# Side-chain substitutions in a minibinder against ribosomal protein uL18

The target was large ribosomal subunit protein uL18 from a Candidatus Woesearchaeota archaeon, possibly a single domain of it: MKKTRLSYSRKIKGKTNYKKRLELLKSRKNRLVIRRTNKYIIIQIVSYESDGDKILASVNSKELKKLGWKNSCKNISASYLTGLLLGKKAEDKKLKEAILDLGLQTHIKGSSLYSALKGVVDSGFKVPVSKKVFPPTDRIEGKHISEKISKEFEGLKNKILK

The starting design was a 77-residue, three-helix minibinder: SEKYRKRLKKEMKILFEAFKVTVEAAKTPDQAEGTYFLFLRNLRELAKMGDLENSEEFKKIYEKMYKIFEEKYKELQ

Predicted complex (target, then binder):
Amino acid sequence: MKKTRLSYSRKIKGKTNYKKRLELLKSRKNRLVIRRTNKYIIIQIVSYESDGDKILASVNSKELKKLGWKNSCKNISASYLTGLLLGKKAEDKKLKEAILDLGLQTHIKGSSLYSALKGVVDSGFKVPVSKKVFPPTDRIEGKHISEKISKEFEGLKNKILK
Amino acid sequence: SEKYRKRLKKEMKILFEAFKVTVEAAKTPDQAEGTYFLFLRNLRELAKMGDLENSEEFKKIYEKMYKIFEEKYKELQ
Repeated sequence: MKKTRLSYSRKIKGKTNYKKRLELLKSRKNRLVIRRTNKYIIIQIVSYESDGDKILASVNSKELKKLGWKNSCKNISASYLTGLLLGKKAEDKKLKEAILDLGLQTHIKGSSLYSALKGVVDSGFKVPVSKKVFPPTDRIEGKHISEKISKEFEGLKNKILK
Repeated sequence: SEKYRKRLKKEMKILFEAFKVTVEAAKTPDQAEGTYFLFLRNLRELAKMGDLENSEEFKKIYEKMYKIFEEKYKELQ
């Protein structure tokens, strides 16, 4: 039986029938959570568990300071580098993919959000997202600010990718 | 407050825009469904926080999300 019209309609529209569709979150698809604190960007890979979500990998942009980053840890450039760093950690833990999860209240600007997401995608970690939402490369690299910041970004990017 | 609800409506719009670009990139029916239900859950919780479940903004976003998901799901079958 390849078609179940009533089941599909209830899965999409009906409030009570969403119980069966919400179990699709239990299909073992991990979530990529991107959020901001006052000073930092935090990116996490989270699994669904019946007894509570489990954090499989986490990066705080504060870690960029240890790699030599001397600028804001929540701007577009730092967001990208944090995403790249998360993808590197994910590779080490053999994590391959996730679905973007914004949660309920992100206090993150759209450009920083999608810059972080681009960093994750550029690392090779798979997150379904249209490429058209990514900020321009020259803004991510800090070229709109100064050549000094752009060189600092490039150096850090190379450190992370090694 | 009315300022708080206005902020929540803005958050619902941000959520919807992210939904569009995420589901558009789904490559399997499972990815499309997982994306739809995750974003719908978050949309409902945002609406509940401001008593907006019957608002025009929530209803419009909900209807658009469903149509986009349905079209993508059919495309991927």

The site centred on the target's strand from Ile99 to Asp101, the following loop through His107, and the stretch from Pro128 to Val133, with Arg31 and Tyr114 nearby. All structures and outcomes here were computed, and none was measured in a laboratory. Each round modified the current lead and was compared with it. Substituted residues belong to the binder, and the partners they touch belong to the target.

## Helix 1 beside the target's Ser130

The first round combined Val21→Ile with Glu70→Leu. Val21 lay against Tyr114 and Val133 and shared a backbone hydrogen bond with Ser130, while Glu70 had no lasting partner. The pair was predicted to destabilize the complex, and the variant could not be placed reliably. Isoleucine may have crowded the backbone contact, although the two substitutions could not be separated.

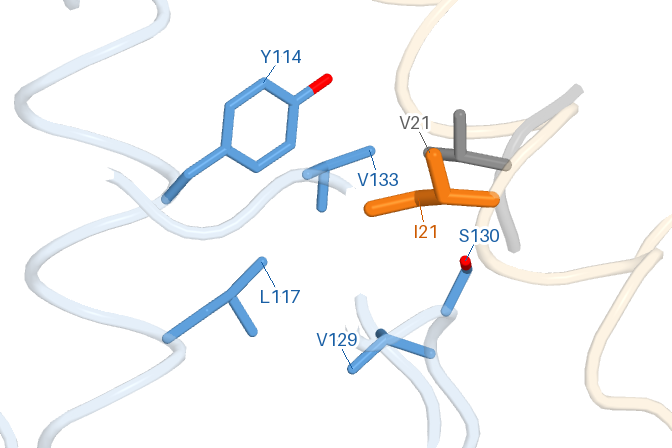
Val21→Ile near target Tyr114, Ser130 and Val133, with the old side chain gray, the new one orange and target residues blue. Here and below, any dashes link polar atoms that lie close in one sampled model; the text follows the consensus of the predictions, so the two can differ.

Round 2 changed the same valine alone, with Val21→Ala. This came out ahead in the prediction and became the current lead. Alanine gave up Tyr114 but kept Val133 and the bond to Ser130, suggesting that a small side chain let the backbones meet more comfortably.

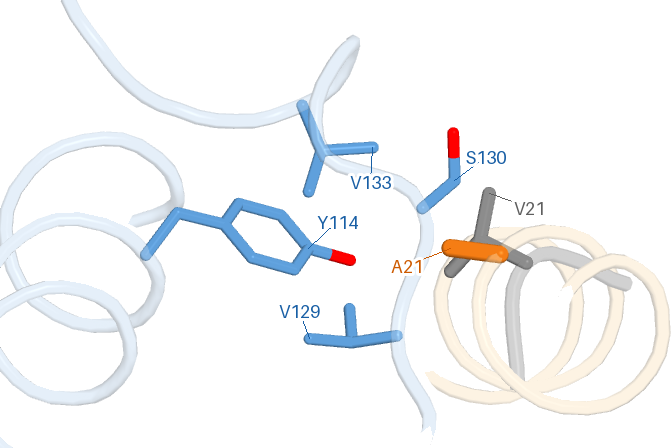
Val21→Ala beside target Tyr114, Val129, Ser130 and Val133.

## The face of helix 2

In round 3, Phe37→Asp replaced a ring that rested on Tyr18 and Arg21. The variant came out behind in the prediction. The binder shifted, and aspartate found no steady partner, probably because a short, charged group could not cover the same surface.

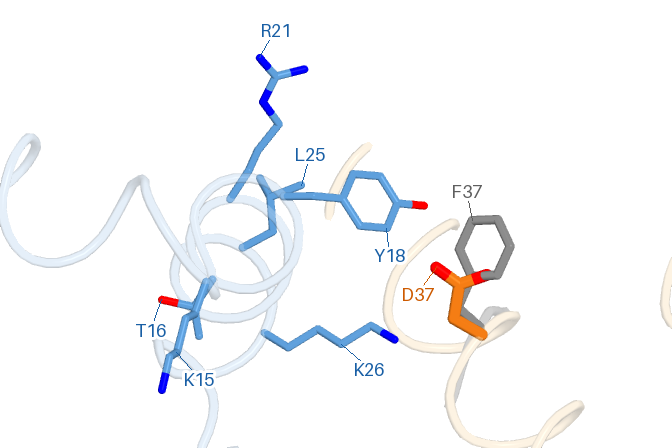
Phe37→Asp near target Tyr18, Arg21 and Leu25.

Round 4 made Lys48→Arg, at a position without persistent target contact. The prediction was essentially unchanged. Arginine also stayed clear of the target and preserved the positive charge.

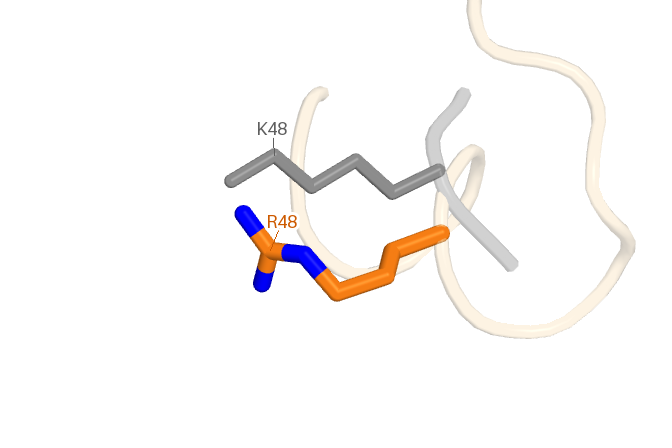
Lys48→Arg, with no target residue close enough to be drawn.

Met49→Tyr, in round 5, altered a side chain lying against Leu104. It finished about level with the current lead. Tyrosine did not maintain that contact, which therefore seemed to contribute little.

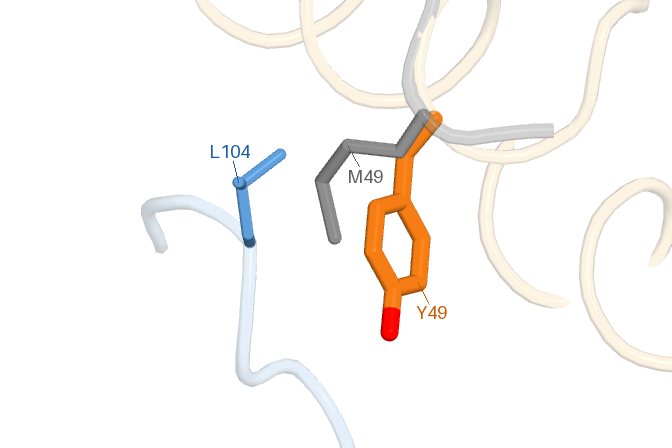
Met49→Tyr near target Leu104.

Round 6 paired Phe37→Asp with Asn42→Tyr. Besides the ring against Tyr18 and Arg21, this replaced an amide that hydrogen-bonded to Asp101 and touched Gly103. The pair was predicted to destabilize the complex severely, and no dependable arrangement emerged. Because Phe37→Asp alone had cost less, tyrosine probably added to the damage, perhaps by being too bulky for the asparagine's place.

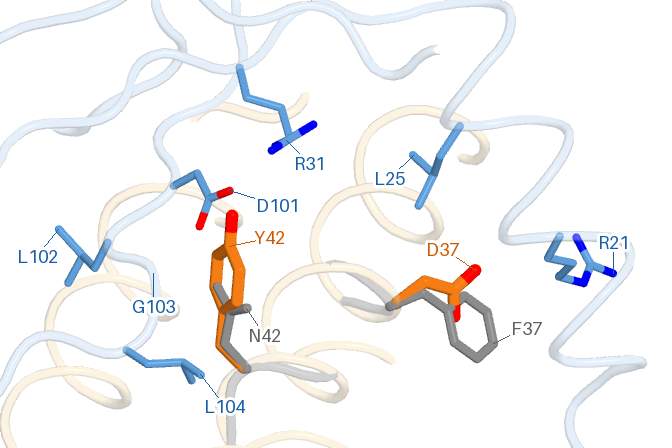
Asn42→Tyr and Phe37→Asp, overlaid on the earlier design's pose, near target Arg21, Asp101 and Gly103.

## Positions facing Pro128, Arg21 and the central strand

Round 7 introduced Ala25→Gln where the alanine's methyl group met Pro128 and Val129. The variant fell far behind in the prediction, and its position on the target became uncertain. A long polar side chain was probably hard to fit against this close, nonpolar surface.

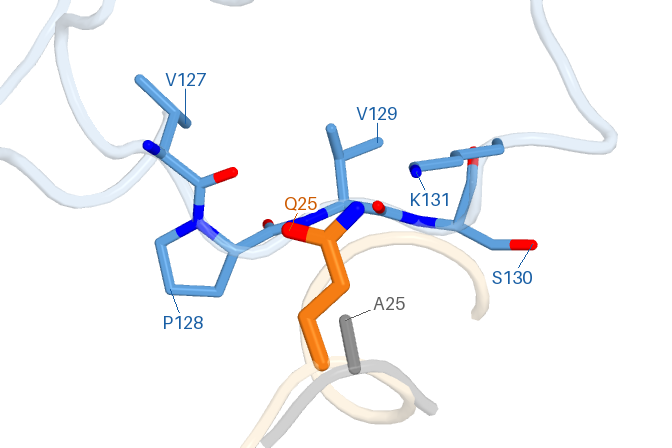
Ala25→Gln, overlaid on the earlier design's pose, beside target Pro128 and Val129.

Thr22→Gln and Glu33→Lys entered together in round 8. Thr22 grazed Leu100, Pro128 and Val129, and Glu33 formed a salt bridge with Arg21. The combination was predicted to destabilize the complex. Gln22 settled against Leu100, but Lys33 only brushed Glu23 and Leu24. As the binder moved, its Glu24 lost a salt bridge to Lys132, and its Phe37 left Tyr18 and Arg21. Charge reversal opposite an arginine was a plausible cause, though it was not tested alone.

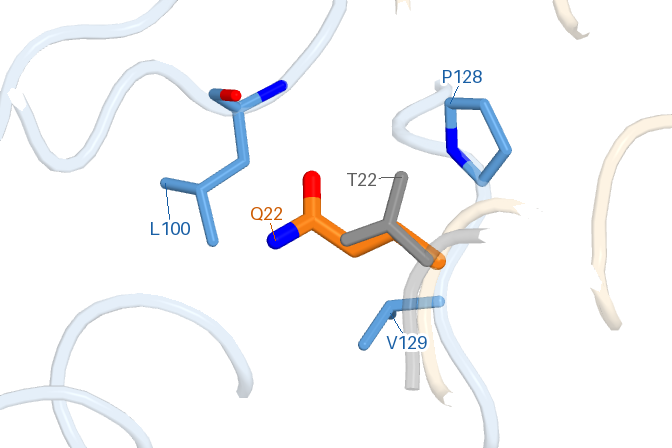
Thr22→Gln near target Leu100, Pro128 and Val129.

Round 9 combined Thr22→Ile with Phe37→Tyr, changing the same lightly engaged threonine and the ring on Tyr18 and Arg21. This pair came out behind in the prediction. Ile22 contacted Leu100 and Val129, while Tyr37 kept the ring's partners and added a hydrogen bond to Arg21. These contacts did not explain the loss.

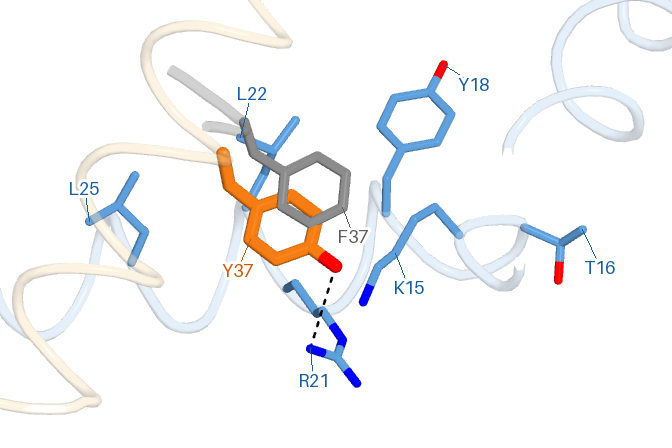
Phe37→Tyr near target Tyr18 and Arg21.

In round 10, Leu38→Ile reshaped a side chain lying against Arg31 and Asp101. It was predicted to stabilize the complex substantially and joined Ala21 in the current lead. Isoleucine retained both partners and also reached Ile99. The binder shifted, so that its Glu11 hydrogen-bonded to Thr106 and its Phe39 met Leu100, while its Phe37 left Arg21. Since the two side chains are isomers, the gain probably reflected shape, with branching nearer the backbone fitting the strand better.

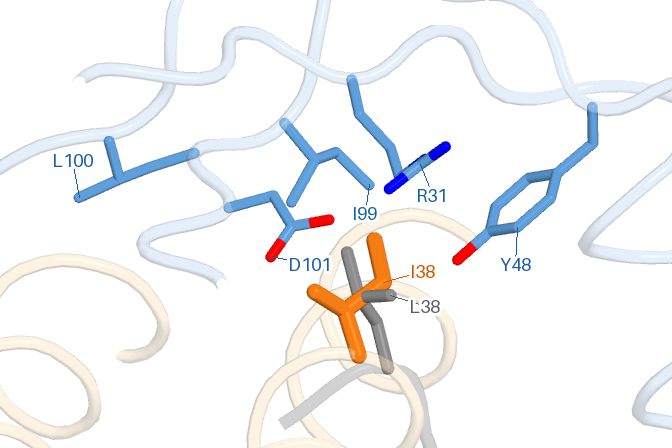
Leu38→Ile beside target Arg31, Ile99, Leu100 and Asp101.

## Along the target's Leu102 loop and Pro128

Round 11 made Leu15→Trp at a contact with Leu102. The prediction placed it behind the current lead. Tryptophan kept Leu102 and extended to Gly103 and Ile108. The binder moved, bringing its Gln31 to Pro128 but drawing its Leu46 off Leu104. The large ring may have gained local contact at the expense of the overall fit.

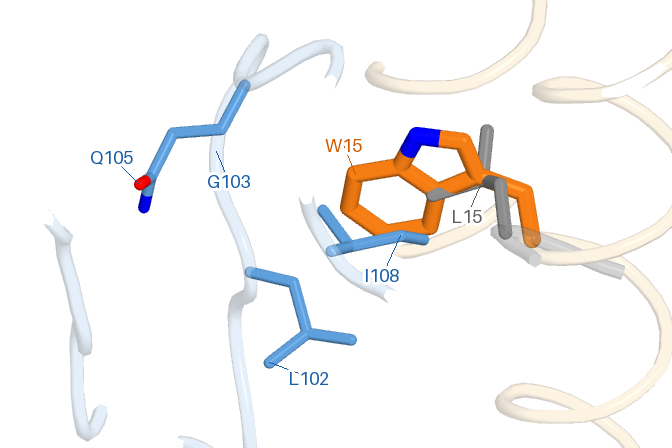
Leu15→Trp near target Leu102, Gly103 and Ile108.

Round 12 joined Ala26→Ile with Glu71→Lys. Ala26, in the loop after helix 1, only skimmed Pro128, and Glu71 had no steady partner. Together they were predicted to stabilize the complex, and both were carried forward. Ile26 lay against Pro128, and a shift let binder Glu24 touch and hydrogen-bond to Ser130. Better nonpolar coverage of the proline was a likely explanation, but Lys71, although still out of contact, changed the overall charge and may have contributed.

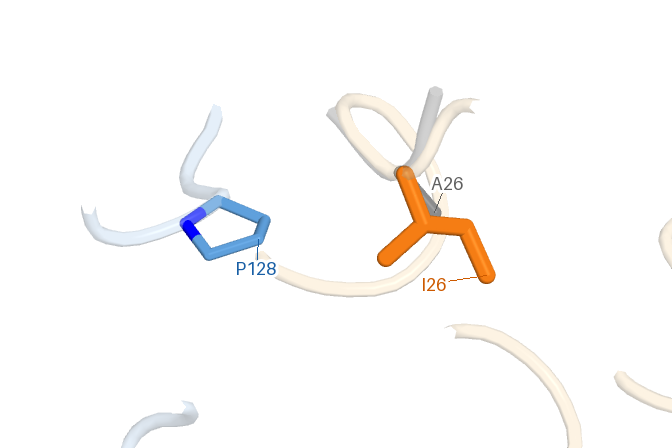
Ala26→Ile beside target Pro128.

In round 13, Ala18→Lys replaced a residue in light contact with Leu100, Leu102 and Tyr114. A large destabilization was predicted, and the variant had no reliable placement. Lysine would presumably have forced both bulk and charge into a hydrophobic space.

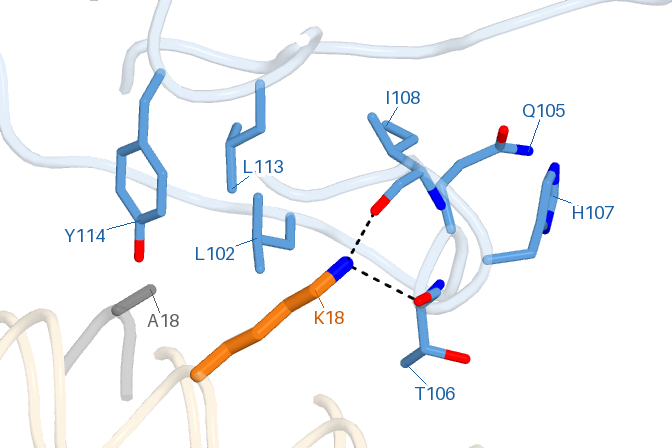
Ala18→Lys near target Leu102, Ile108, Leu113 and Tyr114.

Leu46→Tyr followed in round 14, where leucine made only marginal contact with Leu104. The predicted stability hardly moved, and the current lead was retained. Tyrosine rested on Leu104 and hydrogen-bonded to the backbone of Gly103, but the binder shifted and its Glu33 lost Leu25. Gain and loss may have cancelled.

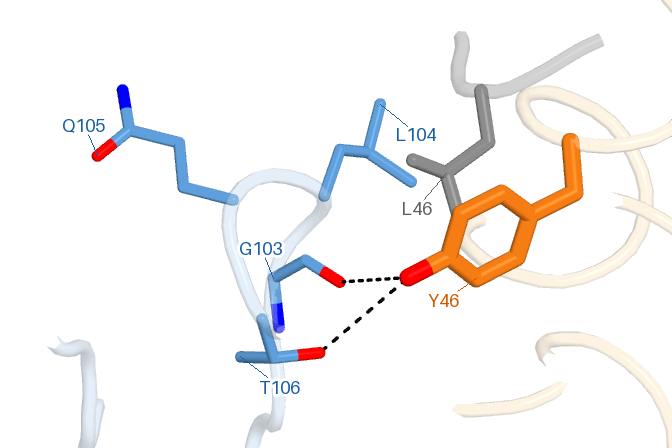
Leu46→Tyr near target Gly103 and Leu104.

Round 15 combined Thr22→Ile with Tyr62→Phe. Thr22 now sat against Pro128, whereas Tyr62 had no steady target contact. The variant came out far behind in the prediction. In the shifted complex, Ile22 touched Leu100 and Pro128, and Phe62 reached Tyr18. The added contacts offered no explanation, and neither substitution could be singled out.

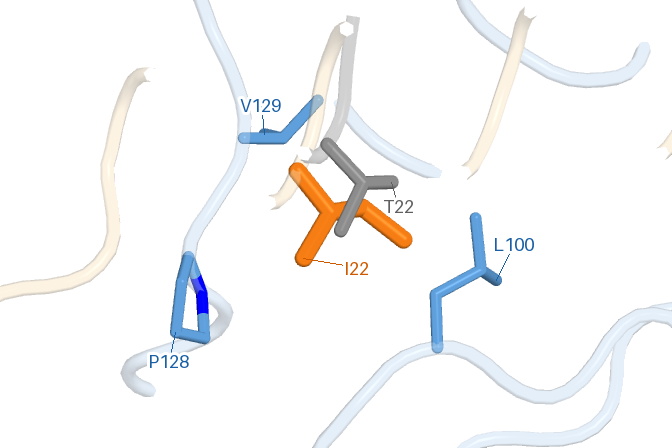
Thr22→Ile near target Leu100, Pro128 and Val129.

Round 16 made Asn42→Asp, changing the amide that bonded to Asp101 and touched Gly103. This was predicted to destabilize the complex. Aspartate touched Gly103 and Leu104 but placed a negative charge beside Asp101. The binder slid, its Leu15 leaving Leu102 for His107 and its Ile14 meeting Thr106 and His107. Exchanging a hydrogen-bond donor for a repelling carboxylate was the likely cause.

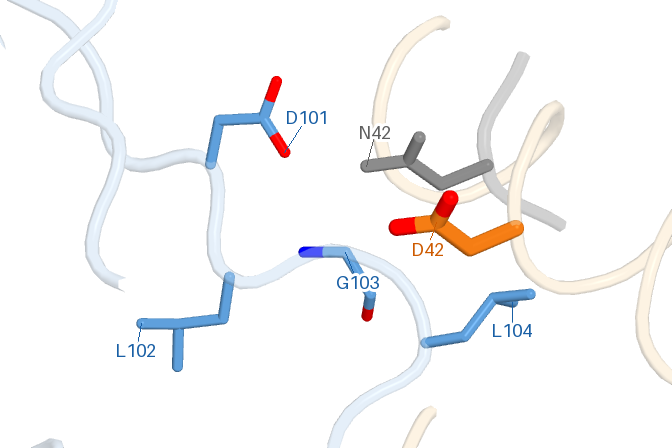
Asn42→Asp beside target Asp101, Gly103 and Leu104.

## What the predictions favored

The best design overall carried Val21→Ala, Ala26→Ile, Leu38→Ile and Glu71→Lys. It came out far ahead of the starting design, with a confidently predicted interface.

Its sequence was: SEKYRKRLKKEMKILFEAFKATVEAIKTPDQAEGTYFIFLRNLRELAKMGDLENSEEFKKIYEKMYKIFEKKYKELQ

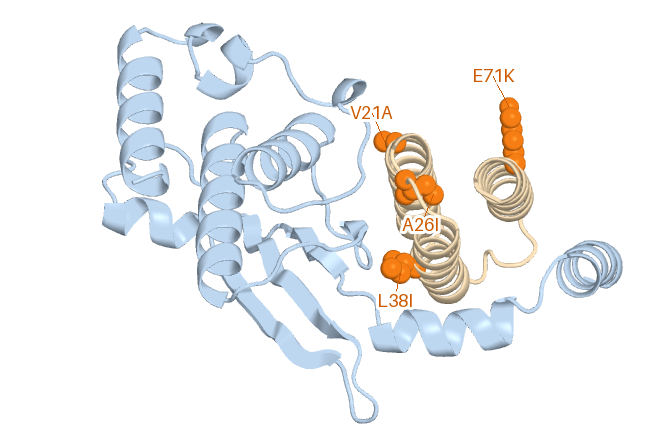
The final complex, with the target pale blue, the binder pale orange and side chains that differ from the start as orange spheres.

At the target's central strand, the predictions favored isoleucine at binder position 38, against Arg31, Ile99 and Asp101, and a neutral hydrogen-bond donor, Asn42, facing Asp101. Binder Phe39 covered Leu100, and binder Arg41 formed a salt bridge with Asp101.

Along helix 1, they favored alanine at binder positions 18, 21 and 25, where the target approached closely, and leucine over tryptophan at 15. Binder Glu24 engaged Ser130 and Lys132. Binder Ile26 covered Pro128, although its benefit was seen only alongside Lys71. Positions 46, 48 and 49 tolerated the substitutions tried.

The predictions argued against long side chains at binder positions 18 and 25, and against aspartate at 42 or, in the earlier pose, at 37. Every variant that replaced binder Thr22 also fell behind, though always with a second substitution. Overall, they favored a close fit with compact side chains, and extra contacts alone did not reliably improve predicted stability.